Nanobody variants against an AsnC/Lrp ligand binding domain-containing protein

The starting design was a nanobody that lay across the strands and neighboring loops of its target, a transcription regulator AsnC/Lrp ligand binding domain-containing protein. All structures and binding effects here were computed rather than measured.

Target sequence: MNKVARGKRRWVGLTLVSETSSRSDCEEIFAELLRGIEWKLYDFVVEDGGLIKAIVRVGLSDWEEAIGRLNSHEFCETVTTSGKIRLVRGRLGISRPPRRS

Starting design: QVQLVESGGGLVQAGGSLRLSCAASGRTSDINVTGWYRQAPGKQRELVAAINSDGSTLYGDFVKGRFTISRGNAKNTVYLQMNSLSVEDTAVYYCAALAIRYSSSGGHDGIVSVYWGQGTQVTVSS

Numbering is sequential along each chain, not by an antibody scheme, and residues are the binder's unless labelled as the target's. In CDR3, His108, Gly110 and Val112 formed backbone hydrogen bonds with target Thr81, Val79 and Arg91, respectively. CDR1 and CDR2 gathered around target Phe75, while the framework met target Val17 and the stretch around target Asp48. This design was the first baseline, meaning the best so far, from which each variant was made.

Leu98Met + Gly110Val changed CDR3, where Leu98 rested against target Thr15 and Gly110 paired with the backbone of target Val79. The mutations left the nanobody a far weaker predicted binder. The pose shifted, Met98 had no stable partner, Val110 met target Tyr42, and His108 lost target Trp63 and Thr80. Displacement of CDR3 probably accounted for the loss.

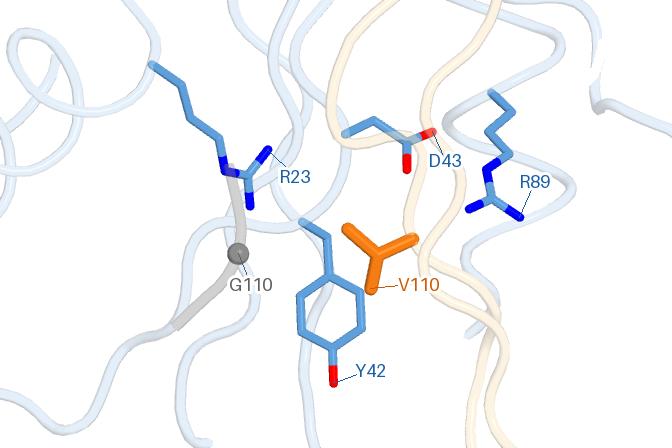
Gly110Val near target Arg23, Tyr42, Asp43 and Arg89, with the old binder laid onto the new pose (old side chain gray, new orange, target residues blue). Only one of the repeated predictions is pictured each time, with dashes for its possible hydrogen bonds; the text follows the consensus of the predictions, so the two can differ.

Asn32Tyr + Leu98Val replaced a CDR1 asparagine hydrogen-bonded to target Glu77, along with the leucine beside target Thr15. This variant was predicted to bind about as effectively as the baseline. Tyr32 bonded to target Thr15 and lay against target Glu77, and Val98 touched target Leu51. Tyr102 lost its bond to target Glu77, so gains and losses may have cancelled.

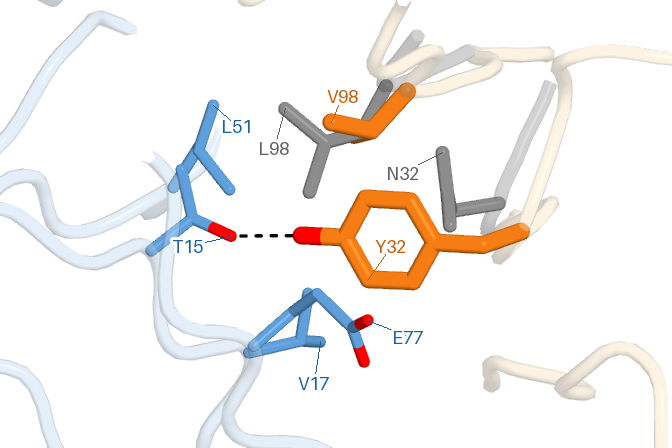
Asn32Tyr + Leu98Val with target Thr15, Val17, Leu51 and Glu77.

Ser56Tyr + His108Tyr altered a CDR2 serine bonded to target Glu74 and the histidine against target Trp63. The prediction classed it as roughly affinity-neutral. Tyr56 still touched target Glu74 and Phe75 but made no hydrogen bond. Tyr108 kept the backbone bonds and reached target Ile67 as well, suggesting that another flat ring could stand in for histidine.

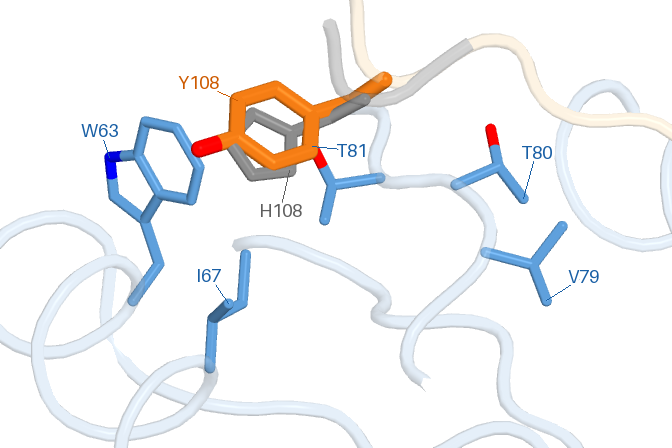
His108Tyr with target Trp63, Ile67, Thr80 and Thr81.

Asn52Gly + Leu58Met changed CDR2 residues flanking target Phe75, with Asn52 also bonded to the backbone of target Glu74. As modelled, the pair appeared to impair binding. Met58 retained leucine's partners, whereas Gly52 lost the bond and only grazed the ring. Removing that side chain plausibly loosened the patch, though it was not tested alone.

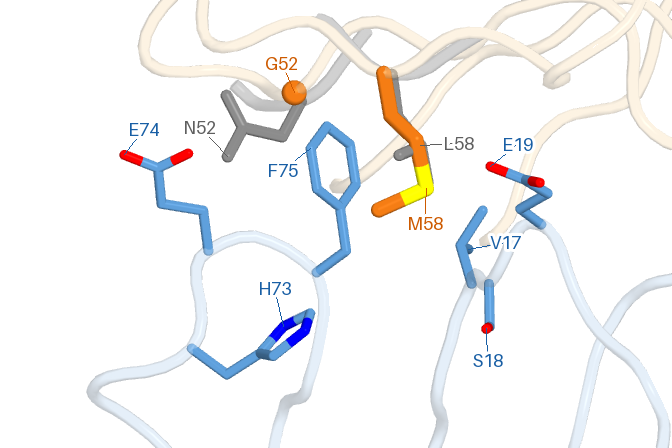
Asn52Gly + Leu58Met with target Val17, Ser18, Glu74 and Phe75.

Ile51Phe + His108Val replaced a CDR2 residue at the fringe of target Phe75 and the histidine that met target Trp63, Thr80 and Thr81. The computed effect on binding was unfavorable. The nanobody docked differently, with Val108 at target Arg89 and Pro97 and Phe51 making no lasting contact. Either mutation could have unsettled the original arrangement.

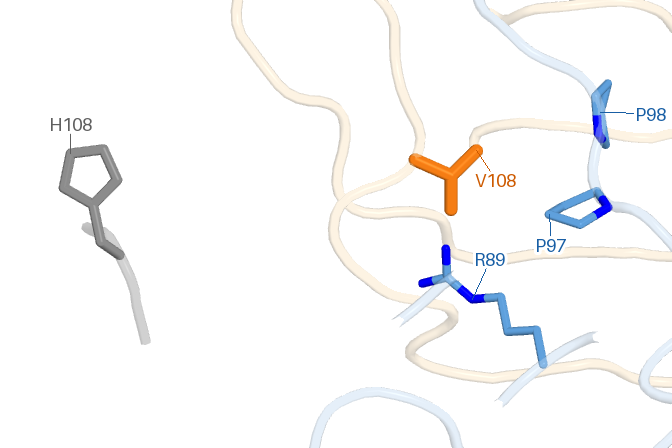
His108Val near target Arg89, Pro97 and Pro98, with the old binder laid onto the new pose.

Ala50Trp + Thr57Trp enlarged CDR2 residues near target Phe75, which Ala50 contacted and Thr57 only brushed. This left a much weaker binder in the prediction, and no reliable pose emerged. The large indole rings may have crowded the interface or distorted CDR2.

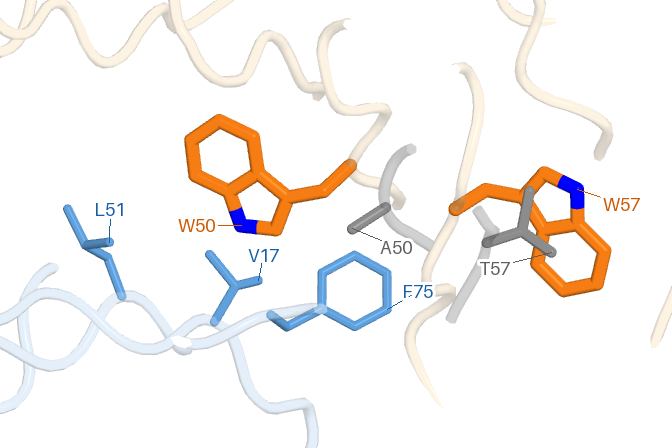
Ala50Trp + Thr57Trp with target Val17, Leu51 and Phe75.

Leu98His + Tyr102Lys exchanged the leucine at target Thr15 and a CDR3 tyrosine bonded to target Glu77 and Thr78. Relative to the baseline, it was an about equally effective predicted binder. His98 contacted target Leu51, and Lys102 kept only the bond to the backbone of target Thr78. Both positions seemed to accept polar replacements.

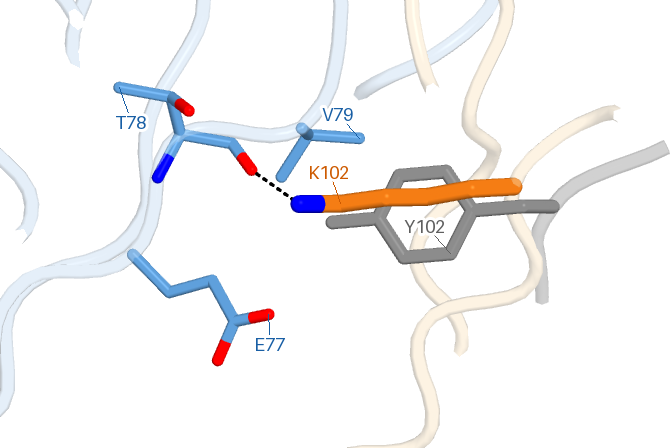
Tyr102Lys with target Glu77, Thr78 and Val79.

Ser56Phe + Gly110Val replaced the serine bonded to target Glu74 and the glycine paired with target Val79. It was computed to be approximately affinity-neutral. Those bonds disappeared, but Phe56 lay against target Glu74 and Phe75, and Val110 against target Val79 and Arg91. Nonpolar contact may have compensated. Valine at 110 therefore did not always bring the large loss seen alongside Leu98Met.

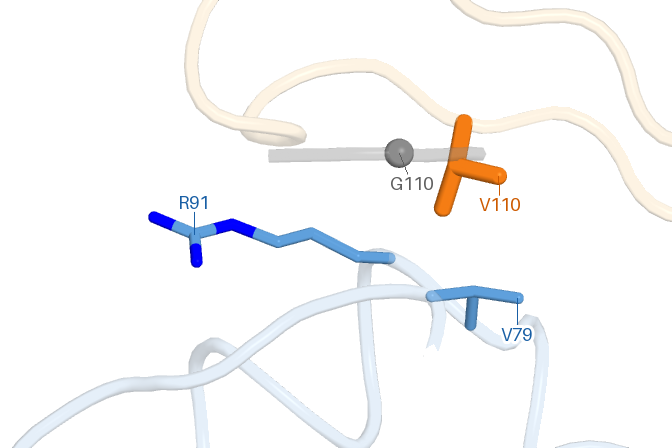
Gly110Val with target Val79 and Arg91.

Ile51Leu + Thr57Ile changed CDR2 residues that only skimmed target Phe75. In the model, this appeared to weaken binding. Both remained marginal, and His108 gained a backbone bond to target Arg91, so the contacts did not explain the result.

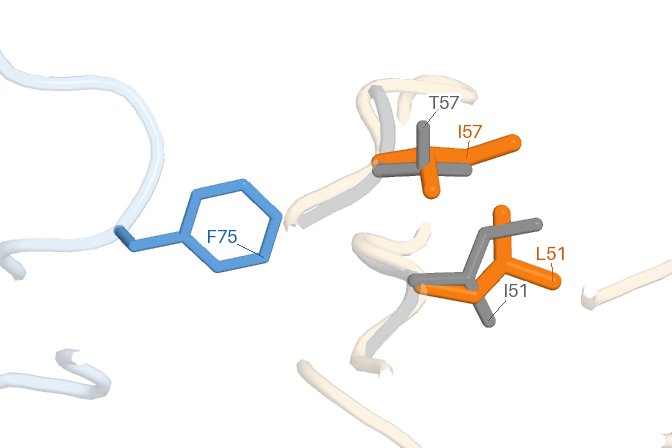
Ile51Leu + Thr57Ile with target Phe75.

Val33Glu + Asn52Asp introduced acids at CDR1 and CDR2 positions touching target Phe75, where Asn52 also bonded to target Glu74. The predicted effect was strongly unfavorable for binding, and the nanobody could not be placed with confidence. Negative charges would probably be costly to bury against an aromatic ring and next to a glutamate.

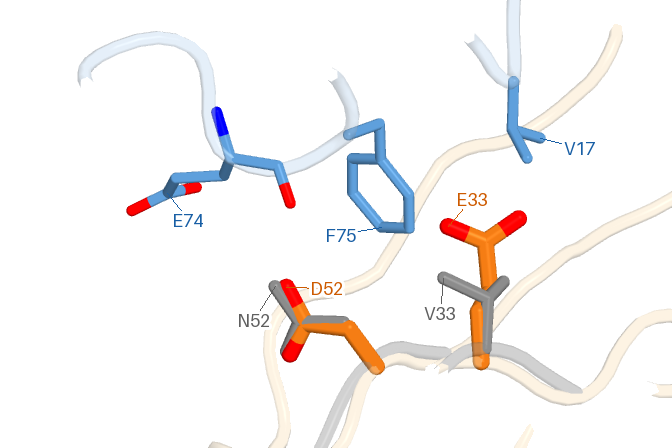
Val33Glu + Asn52Asp laid onto the earlier design's pose, with target Val17, Glu74 and Phe75.

Gly107Leu + Ile111Trp altered CDR3, where Gly107 had no consistent partner and Ile111 scarcely reached target Val79 and Arg91. The pair made the nanobody a stronger predicted binder. Leu107 stayed uninvolved, while Trp111 lay against target Arg91, which also gained a salt bridge from Asp109. The affinity of indole rings for cations offered a likely explanation. Both mutations entered the baseline.

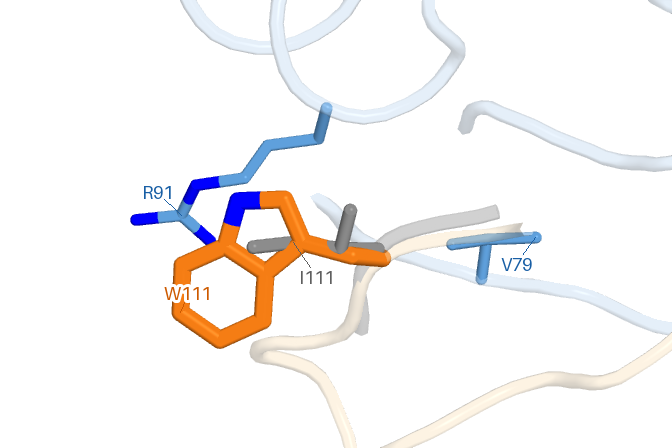
Ile111Trp with target Val79 and Arg91.

His108Val + Gly110Ala changed the ring beside target Trp63 and the glycine paired with target Val79. Against the new baseline, this variant was predicted to bind far more weakly. Both positions kept their backbone bonds, but Val108 missed target Trp63, Trp111 left target Arg91, and Tyr102 lost target Thr78 and Val79. Backbone pairing alone was apparently insufficient to seat the loop.

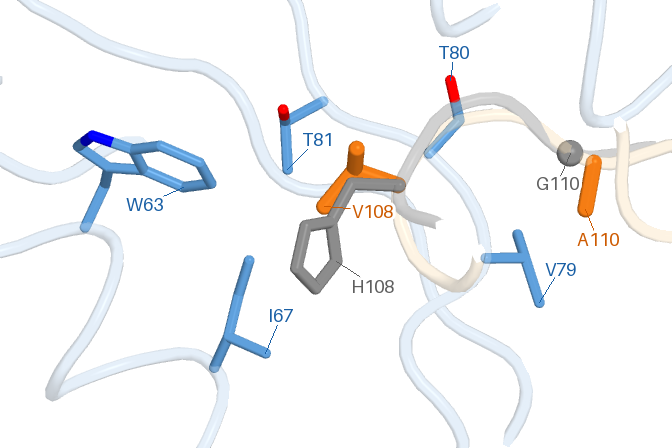
His108Val + Gly110Ala with target Trp63, Ile67, Val79, Thr80 and Thr81.

Ile100Leu + Tyr102Val replaced CDR3 residues that both contacted target Glu77 and Val79. The prediction classed it as affinity-reducing. Leu100 retained only target Val79, Val102 disengaged, and Val112 lost its backbone bond to target Arg91. A short, nonpolar side chain at 102 probably could not replace tyrosine's hydrogen bonding, although Leu100 may have contributed.

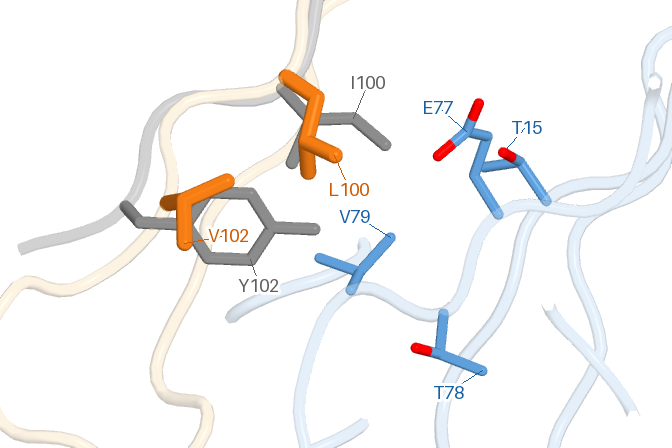
Ile100Leu + Tyr102Val with target Thr15, Glu77, Thr78 and Val79.

Asp54Arg + Val112Phe changed a CDR2 aspartate without a regular partner and the valine touching target Thr15, Val79 and Leu92. As modelled, it appeared to enhance binding. Phe112 kept the backbone bond and spanned target Thr15, Leu51, Lys53 and Val79, while Arg54 just reached target Glu74. Fuller packing and better charge matching may both have helped, despite lost contacts at Leu98 and Trp116. This variant became the baseline.

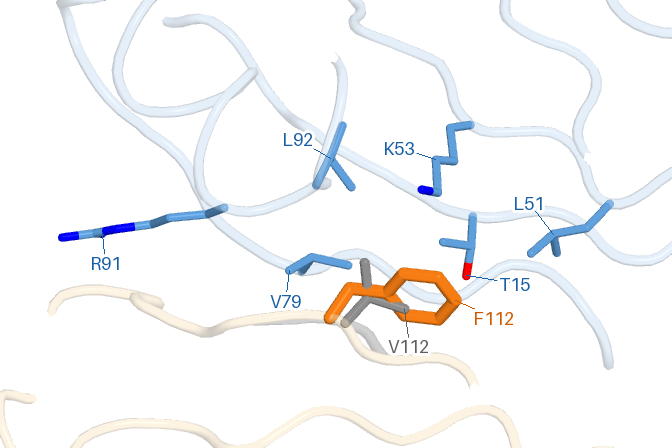
Val112Phe with target Thr15, Leu51, Lys53, Val79, Arg91 and Leu92.

Ser56Tyr + Gly110Trp put rings at the positions bonded to target Glu74 and Val79. The computed effect on binding was highly unfavorable. The rings touched those residues without the hydrogen bonds, and His108 lost its backbone pairing with target Thr81. Since Tyr56 had been tolerated in another pair, a plausible reading was that tryptophan's bulk pried CDR3 from the target strand.

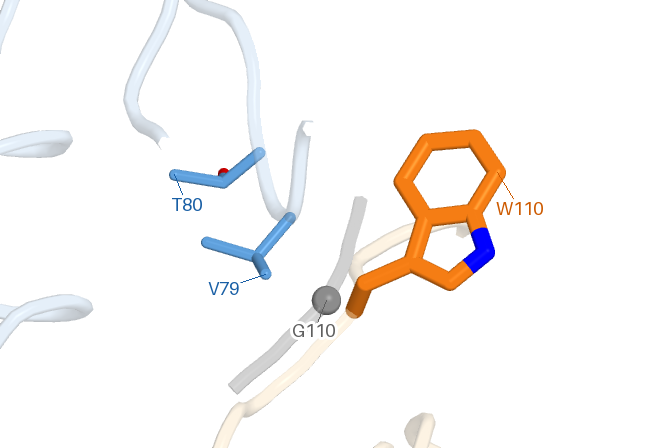
Gly110Trp with target Val79 and Thr80.

His108Val + Phe112Arg replaced the histidine, by then contacting target Ile67, Thr78, Thr80 and Thr81, and the phenylalanine between target Leu51 and Val79. This left a far weaker predicted binder. Val108 touched target Trp63 but kept only the bond to target Thr81. Arg112 formed a salt bridge with target Glu47, yet lost its backbone bond and sat near the like-charged target Lys53. Reduced packing and repulsion probably outweighed the bridge.

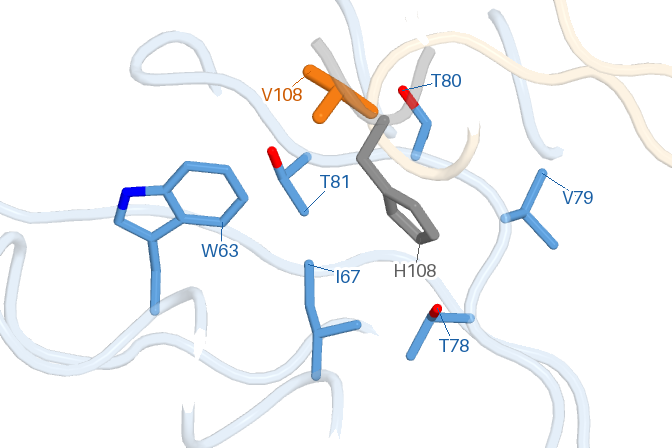
His108Val with target Trp63, Ile67, Thr78, Thr80 and Thr81.

Asn32Tyr + Leu107Ser changed the asparagine, which now simply rested against target Glu77, and a leucine grazing target Thr81. The variant was predicted to bind more strongly than the baseline and replaced it. Tyr32 added a hydrogen bond to target Thr15, Ser107 had no fixed partner, and Phe112 gained target Leu92. Tyrosine's reach may have helped, as may a polar residue at 107. Asn32Tyr had earlier been part of a neutral pair, so the credit remained unassigned.

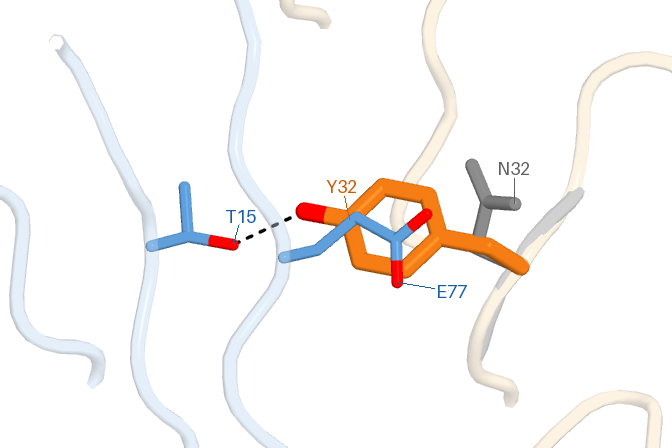
Asn32Tyr with target Thr15 and Glu77.

The best design overall carried Asn32Tyr + Asp54Arg + Gly107Ser + Ile111Trp + Val112Phe. It was predicted to bind far better than the start, with a confidently modelled interface in which Arg54 formed a salt bridge to target Glu74.

Final design: QVQLVESGGGLVQAGGSLRLSCAASGRTSDIYVTGWYRQAPGKQRELVAAINSRGSTLYGDFVKGRFTISRGNAKNTVYLQMNSLSVEDTAVYYCAALAIRYSSSGSHDGWFSVYWGQGTQVTVSS

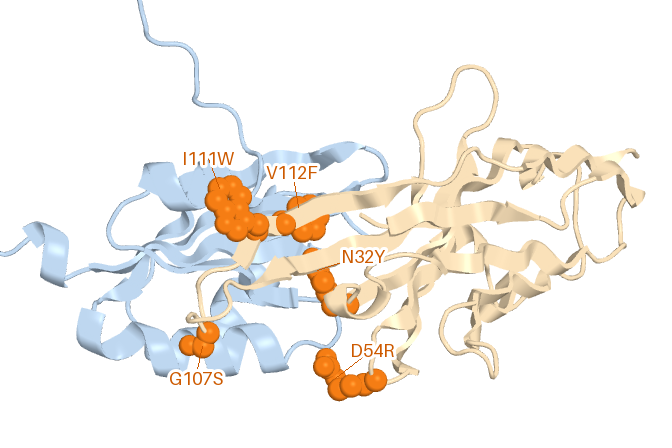
The final complex, with the target pale blue, the binder pale orange and side chains that differ from the start as orange spheres.

For this target, the predictions favored a CDR3 that paired its backbone with target Val79, Thr81 and Arg91 and surrounded those bonds with rings. That meant histidine or tyrosine at 108 near target Trp63, tryptophan at 111 joining Asp109 at target Arg91, and phenylalanine at 112 over the largely nonpolar patch around target Leu51 and Val79. Glycine was the safest residue at 110. Around target Phe75, they favored keeping compact Val33 and Ala50 and the hydrogen-bonding Asn52, with arginine at 54 facing target Glu74 and tyrosine at 32 reaching target Thr15.

Because mutations came in pairs, these single-position preferences remained inferences. The predictions disfavored variants with valine at 108, tryptophan at 110, arginine at 112, valine at 102, substitutions at 51 or 57, or acids or great bulk at the close-fitting positions around target Phe75.